# Fitting a nanobody to the helical face of uL29

## The starting pose

The target was the large ribosomal subunit protein uL29 from Pseudomonadota, a small, mostly helical protein. The binder was a nanobody of 117 residues. Both chains are numbered sequentially from their first residue, so the nanobody numbers follow no antibody scheme.

Target sequence: MKASELRVKNKEELEKELRELLKARISLSMQMATQQSTNTSEIKKVRRDIARVRTVIKEKESIE

Starting binder sequence: QVQLVESGGGLVQPGGSLRLSCAASRSVSSFTQVGWYRQAPGKERESVASHLRGGRTVYADSVKGRFTISRDNAKNTVYLQMNSLKPEDTAVYYCTTDSRNEKGSSWGQGTQVTVSS

Predicted starting complex, target first:
């Protein structure tokens, strides 16, 4: 997900997106820990998306 | 509580223009972000345009170059200028605002825009 797509979202939508990504990360981590999945590219994508969402939230809070 | 009232919607032919207005019950200069969302029948509500406190404007790819968001702090009003309208732009359009000291976002009741021959 591009940062530009995130910047157009309001606070409510960004917090929802972050919550869903955090749930996905937990689920993927459990699948990998129990050897139910070996898809490391999906968890890497989720981690990058979490970082982007957190960056956009922080950016909007620091605007003066 | 912030109250938001949208106006300016209507029926327009493809290629036409409309200007949406959103009157706020509080000074728009107090908002960290103002924006517009839209929801077409049977689809999820999607962000269209956003105006951040620092003056930065951002747009969804589907409307770039056609829509312009602006705000008038003296009138406590947010605008969405919509040009080169397409049938795909048909939706209820909602004004939305964020404030630093409030949880969540505030939403208006919406105004209908219909683009049809």
């Amino acid at each position: 997900m591009k940062a530009s797509e995130l910047r157009v979202k309001n606070k409510e939508e960004l917090e929802k997106e972050l919550r869903e990504l955090l749930k996905a990360r937990i689920s993927l981590s459990m699948q990998m820990a129990t050897q139910q999945s070996t898809n490391t590219s999906e968890i890497k994508k989720v981690r990058r998306d979490i970082a982007r969402v957190r960056t956009v939230i922080k950016e909007k809070e620091s605007i003066e | 509580q912030v109250q938001l009232v949208e106006s300016g919607g209507g029926l327009v032919q493809p290629g036409g223009s409309l200007r949406l207005s959103c009157a706020a019950s509080r000074s728009v200069s107090s908002f960290t972000q103002v924006g517009w969302y839209r929801q077409a029948p049977g689809k999820e509500r999607e962000s269209v345009a956003s105006h951040l406190r620092g003056g930065r404007t951002v747009y969804a790819d589907s409307v770039k170059g056609r829509f312009t968001i602006s705000r008038d702090n003296a009138k406590n009003t947010v605008y969405l200028q919509m040009n080169s309208l397409k049938p795909e732009d048909t939706a209820v359009y909602y004004c939305t605002t964020d404030s630093r000291n409030e949880k969540g976002s505030s939403w208006g009741q919406g105004t209908q825009v219909t683009v049809s021959s």

Structures and outcomes alike were computed, not measured: a model generated each interface, and scoring it gave the predicted effect on binding. "Better" and "worse" below refer to that predicted ranking.

In the starting pose, the nanobody lay across two stretches of uL29: Glu5 to Glu13, and the C-terminal end from Lys60 to Glu64. CDR3 covered the first stretch. The side chain of binder Asp98 hydrogen-bonded to the backbone of target Lys11 and packed on Asn10 and Lys11. Ser99 and Glu102 reached Lys11 through their own backbones, Thr96 and Ser105 bonded to Asn10, and Arg100 reached the backbone of Glu61. Framework residues Tyr37 and Trp107 also gripped Asn10.

CDR1 and CDR2 covered the rest. Gln33 hydrogen-bonded to Lys60 and to the backbone of Lys9, while Val58 packed on Arg7 and Val8. Two spots looked awkward: binder Arg56 sat near target Arg7, and binder Asp61 near target Glu5, each pairing like charges.

## CDR2 beside Arg7 and Val8

The first variant, V34A + V58Y, ranked better than the starting design and became the baseline. Residue 34, in CDR1, had no steady target contact before or after. At position 58, in CDR2, tyrosine packed on the same Arg7 and Val8 as valine had. Its larger aromatic ring probably covers more of that patch, but the two substitutions were not separated. Arg56 also no longer sat close to Arg7.

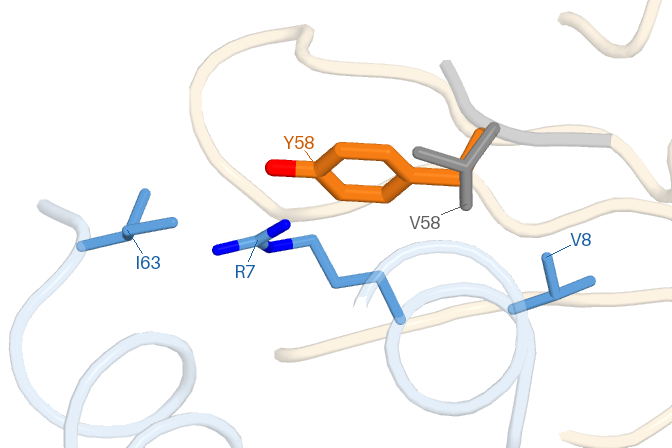
V58Y beside target residues Arg7, Val8 and Ile63, with the old side chain in gray, the new one in orange and the target in blue. Only one of the repeated predictions is pictured each time, with dashes for its possible hydrogen bonds; some don't hold up in repeat predictions, and the text doesn't count them.

## CDR3 against Asn10, Lys11 and Glu12

The next variant, Y58Q + D98W + E102G, ranked far worse, so the baseline stayed. It touched three contact points at once: Tyr58 on Arg7 and Val8, the Asp98 side chain on Lys11, and the backbone bond from Glu102 to Lys11. The model settled on no reliable pose, so the new contacts cannot be read. Replacing acidic Asp98 with bulky, uncharged tryptophan beside a lysine may have hurt, though the blame cannot be divided.

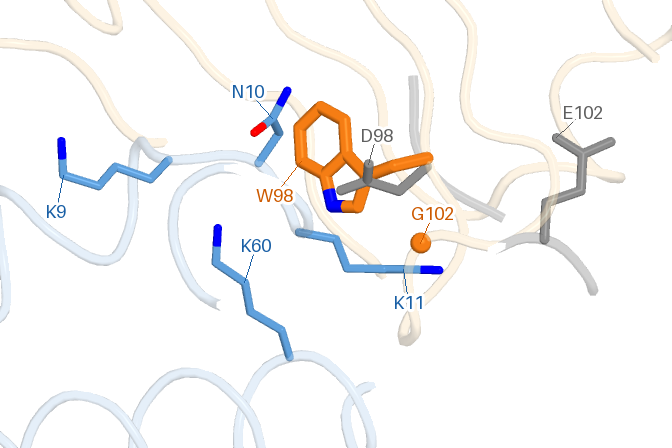
D98W and E102G laid onto the earlier design's pose, near target residues Lys9, Asn10, Lys11 and Lys60.

Y58H + D98P + S105I also ranked far worse and was not carried forward. In the baseline, Ser105 bonded to Asn10 and to the backbone of Glu12, next to the Asp98 contact. Again no dependable pose emerged. Isoleucine cannot hydrogen-bond through its side chain, a likely handicap beside polar Asn10, but three changes came together here.

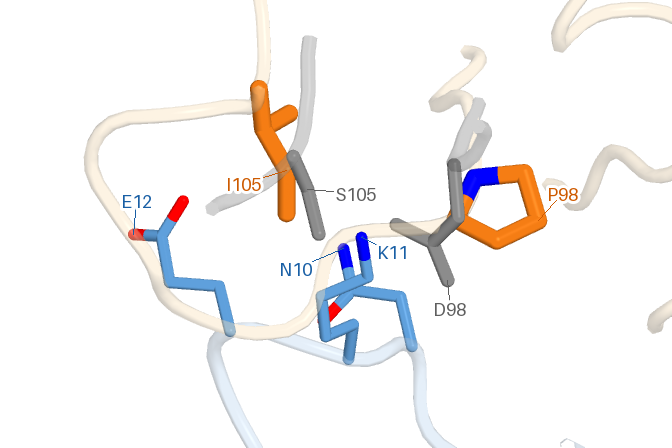
D98P and S105I laid onto the earlier design's pose, near target residues Asn10, Lys11 and Glu12.

D98E + E102G + S105P was another variant that ranked far worse, leaving the baseline as it was. Glutamate keeps the negative charge of Asp98 on a longer side chain, so charge alone did not save this combination. With Glu102 and Ser105 altered too, and no trustworthy pose, the result does not show whether glutamate would be tolerated by itself.

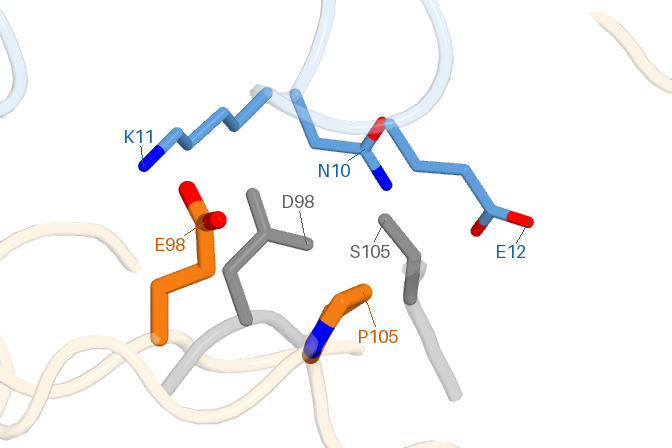
D98E and S105P near target residues Asn10, Lys11 and Glu12.

With Y58E + G104P, the ranking was far worse and the baseline was unchanged. Tyr58 had packed on Arg7 and Val8, whereas Gly104, in CDR3, had only a marginal contact with Lys11 and Glu12. Glutamate gives up the aromatic ring, and proline stiffens the loop. Either could matter, and without a reliable pose the contacts cannot say which did.

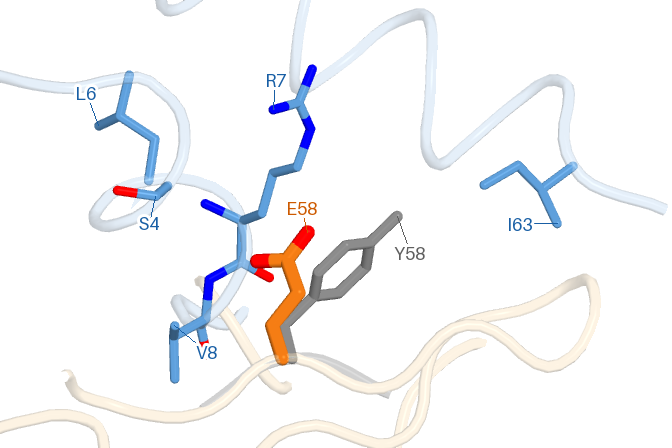
Y58E laid onto the earlier design's pose, near target residues Ser4, Leu6, Arg7, Val8 and Ile63.

D98A, a single substitution, ranked far worse and was set aside. This one isolates the position. The aspartate side chain had packed on Asn10 and Lys11 and bonded to the backbone of Lys11; alanine is too short and nonpolar to replace that bond. The pose became unreliable as well, which suggests that Asp98 helps to anchor the whole predicted interface.

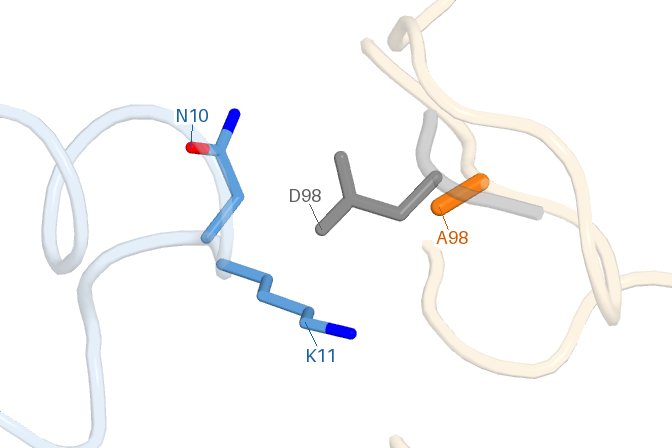
D98A near target residues Asn10 and Lys11.

## CDR2 between Arg7 and Lys60

L52F, also made alone, ranked about the same as the baseline and was not adopted. Leu52, in CDR2, had made only slight contact with Lys60 and Ile63. Phenylalanine packed on both and on Arg7, while Tyr37 gained a bond to Glu13 and Ser50 one to the backbone of Arg7. Why these extra contacts brought no predicted gain is not clear from the interface.

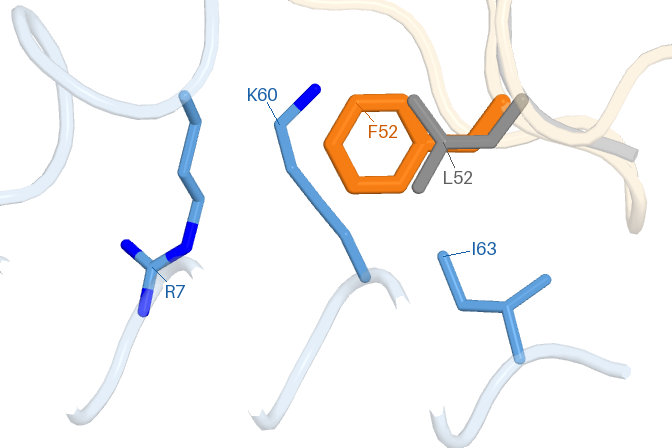
L52F near target residues Arg7, Lys60 and Ile63.

R56I + Y58V ranked far worse, and the baseline held. Residue 56 had no steady contact before or after. Val58 lost the hold on Arg7 and Val8 that Tyr58 had provided, the binder shifted in its pose, and Gln33 stopped packing on Lys60. Valine had touched that patch in the starting design, so its smaller size cannot be the full explanation; the paired change at 56 leaves the cause open.

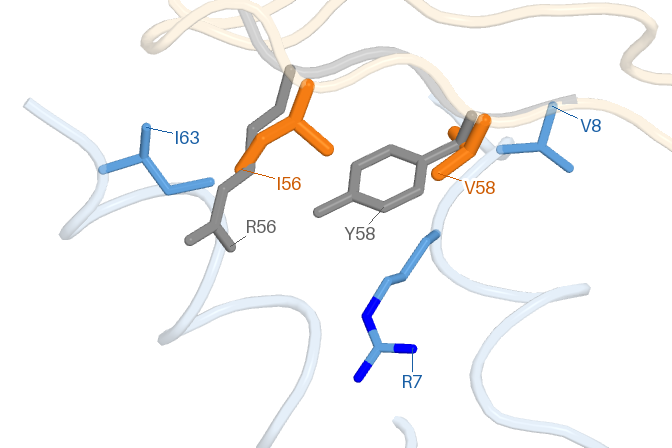
Y58V and R56I near target residues Arg7, Val8 and Ile63.

L52W ranked better and became the new baseline, as a lone substitution. Trp52 packed on Arg7, Val56, Glu59, Lys60 and Ile63, and its side chain bonded to the backbone of Arg7. Ser50 gained a bond to that same backbone, and Asp98 formed a salt bridge with Lys60. The likely benefit is the large aromatic surface, which bridged both stretches of the target where leucine had barely reached one.

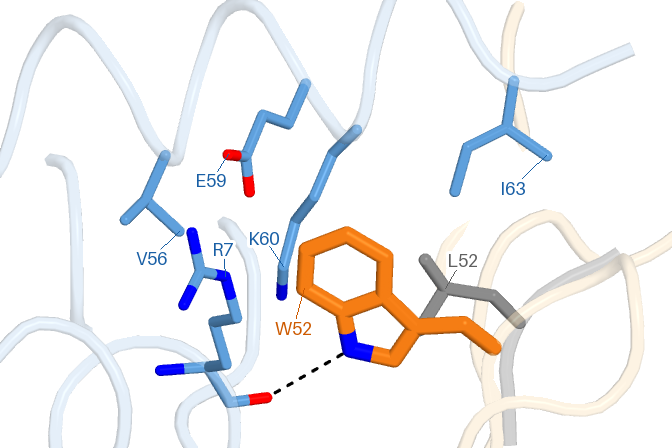
L52W near target residues Arg7, Val56, Glu59, Lys60 and Ile63.

## CDR3 from Lys11 to Glu64

Y58D + D98T + S99R, built on the Trp52 baseline, ranked far worse and was dropped. Tyr58 had packed on Arg7 and Val8, Asp98 had bonded to the Lys11 backbone and paired with Lys60, and Ser99 had bonded to Lys11 through its backbone. No dependable pose followed. Threonine is uncharged, so it could not keep the salt bridge to Lys60, but that is only one of three disturbances.

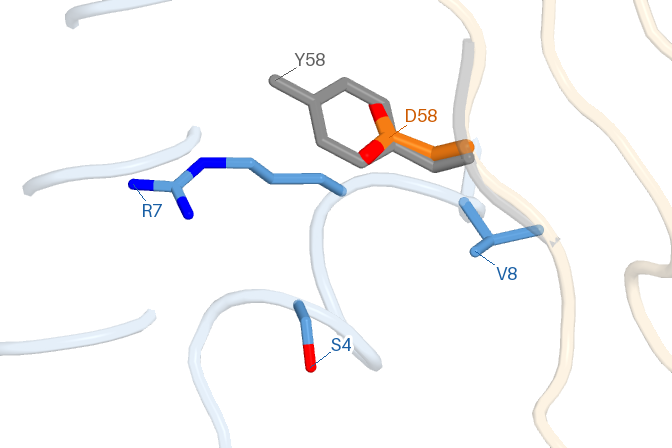
Y58D near target residues Ser4, Arg7 and Val8.

R100E + G104S ranked about the same, and the baseline did not change. In that baseline, Arg100 bonded to the backbone of Ile63 and formed a salt bridge with Glu64. Glu100 had no steady contact, as might be expected of an acid facing another acid. Ser104 made only a marginal contact with Glu12. The contacts do not explain why losing the salt bridge cost so little in the prediction.

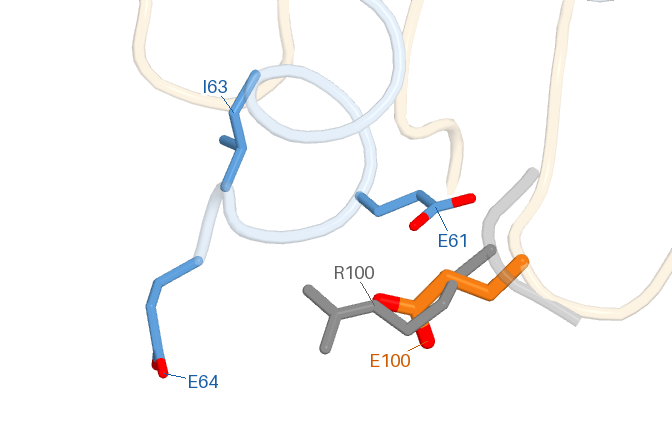
R100E near target residues Glu61, Ile63 and Glu64.

S50T + D98M + S105T ranked far worse and was not kept. Thr50 still packed on Val8 but lost the bond to the Arg7 backbone. Met98 packed on Lys11 without the hydrogen bond or the Lys60 salt bridge, and Thr105 kept only a backbone bond to Glu12. The bonds from Thr96 to Asn10 and from Ser99 to Lys11 disappeared too. Swapping a charged side chain for an oily one at 98 probably contributed, but the trial does not isolate it.

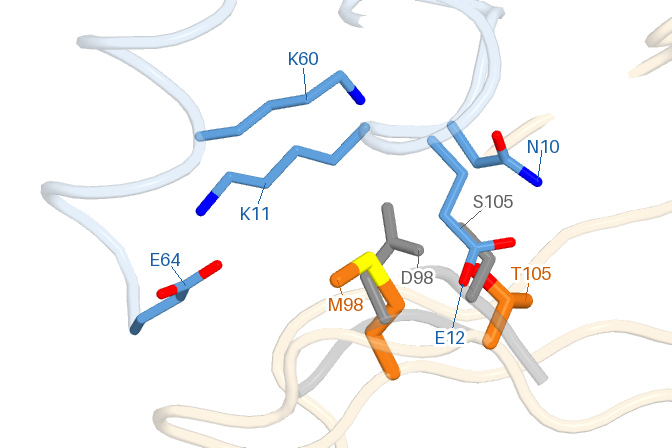
D98M and S105T near target residues Asn10, Lys11, Glu12, Lys60 and Glu64.

R100S + S105K ranked worse, though not far worse, and the baseline remained. Ser100 was too short to keep the salt bridge and barely met Glu64. Lys105 lost the bonds to Asn10 and to the Glu12 backbone, and the backbone bonds from Ser99 and Glu102 to Lys11 went as well. New contacts from Thr32 and Arg53 to the end of the target did not make up the predicted loss. Since R100E had been tolerated alongside G104S, the change at 105 is a plausible culprit, not a proven one.

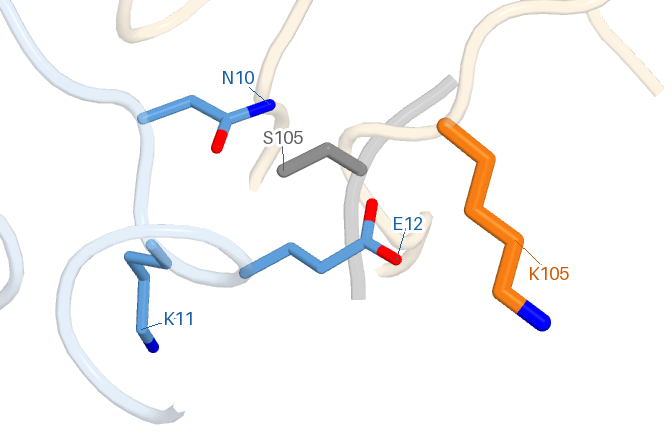
S105K near target residues Asn10, Lys11 and Glu12.

## CDR2 facing Val8, Asn10 and Lys60

S50M + W52E + N101S ranked better and became the baseline. Met50 packed on Val8 and Asn10, where Ser50 had packed on Val8 alone. Glu52 gave up most of tryptophan's broad packing but kept Ile63 and formed a salt bridge with Lys60, while Asp98 lost its own. Residue 101, in CDR3, had no steady contact either way. An acid facing a lysine is a sensible match, yet the gain belongs to the combination, not to any one substitution.

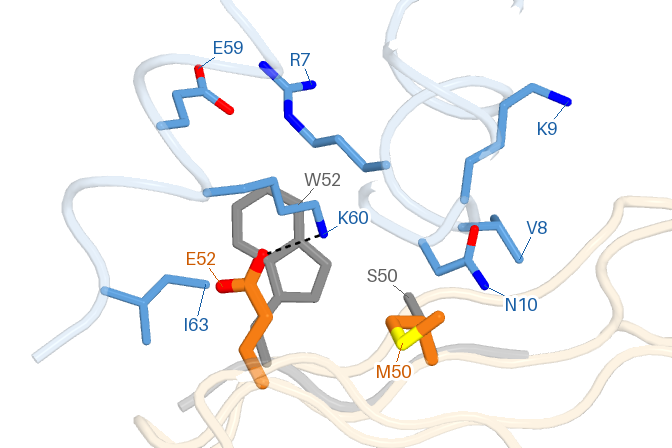
W52E and S50M near target residues Arg7, Val8, Lys9, Asn10, Glu59, Lys60 and Ile63.

## The CDR3 contact with Lys11

Y59F + D98N + S99P ranked far worse than this baseline and was not carried forward. Position 59 grazed Val8 before and after. Asn98 lost the bond to the Lys11 backbone and only brushed Asn10, while Pro99 had no steady contact. Bonds from Gln33, Thr96 and Arg100 were lost as well. Asparagine is close to aspartate in size but lacks its charge, which may be why it did not hold Lys11.

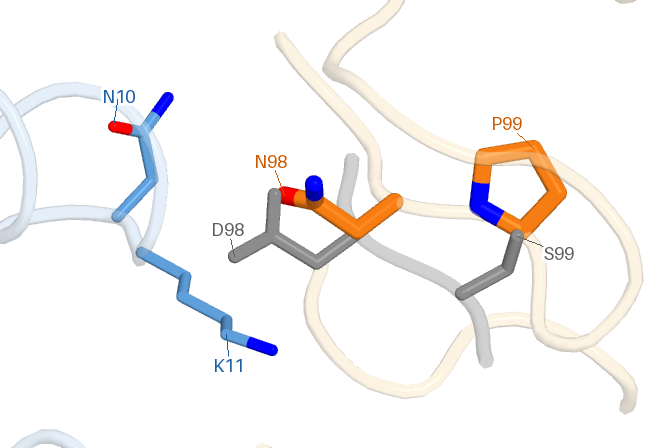
D98N and S99P near target residues Asn10 and Lys11.

D98N + G104L ranked far worse too, and the baseline stood. Asn98 again made only slight contact with Asn10 and Lys11, and without the backbone bond. Leu104 packed on Glu12, a greasy side chain against a charged one, and Gln33 lost its bonds to Lys60 and the Lys9 backbone. The same weakness at 98 appeared with different partners, which fits a need for the acid there.

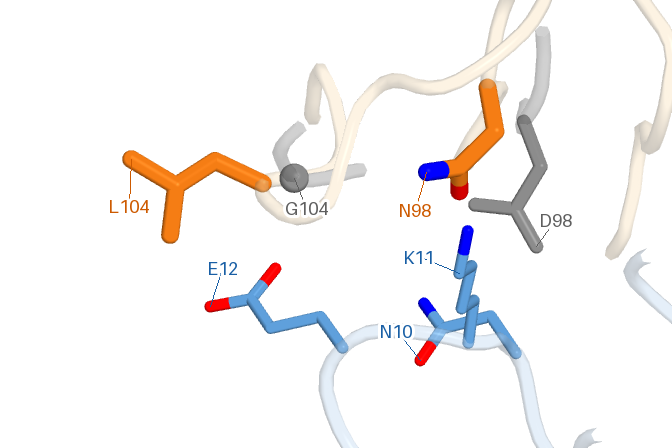
D98N and G104L near target residues Asn10, Lys11 and Glu12.

The best design overall was therefore the S50M + W52E + N101S variant, which also carried V34A and V58Y. It ranked far better than the starting design, with a confidently predicted interface.

Final binder sequence: QVQLVESGGGLVQPGGSLRLSCAASRSVSSFTQAGWYRQAPGKERESVAMHERGGRTYYADSVKGRFTISRDNAKNTVYLQMNSLKPEDTAVYYCTTDSRSEKGSSWGQGTQVTVSS

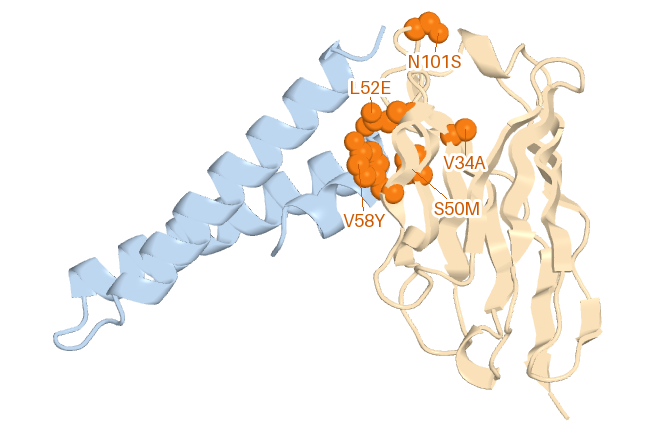
The whole final complex, with the target in pale blue, the binder in pale orange and the side chains that differ from the start as orange spheres.

## What uL29 wants from a binder

The predictions favor a polar CDR3 anchored on Asn10, Lys11 and Glu12. Position 98 carries the clearest lesson: keep aspartate. Alanine alone ranked far worse, as did every combination that replaced it, although glutamate was never tested by itself. Serine at 105 looks worth keeping for its bonds to Asn10 and the Glu12 backbone; isoleucine, proline, threonine and lysine all appeared in losing combinations. Ser99 and Glu102 reach Lys11 through their backbones, so changes there carry a risk that these trials did not isolate.

In CDR2, the predictions favor tyrosine at 58, packed on Arg7 and Val8, though no substitution there was tried alone. Position 52 should reach Lys60 and Ile63. Tryptophan did so through size and aromaticity, and glutamate did so with a matching charge, its advantage shared with Met50 and Ser101. Methionine at 50 suits the Val8 and Asn10 surface in that same combination.

Position 100 seems more forgiving: arginine pairs sensibly with Glu64, but losing that pairing did not always lower the ranking. Gln33, Tyr37, Thr96 and Trp107 were never changed, so their contacts are good reasons for caution, not tested requirements. Above all, the predictions advise against removing the acid at 98 or altering several CDR3 contacts at once.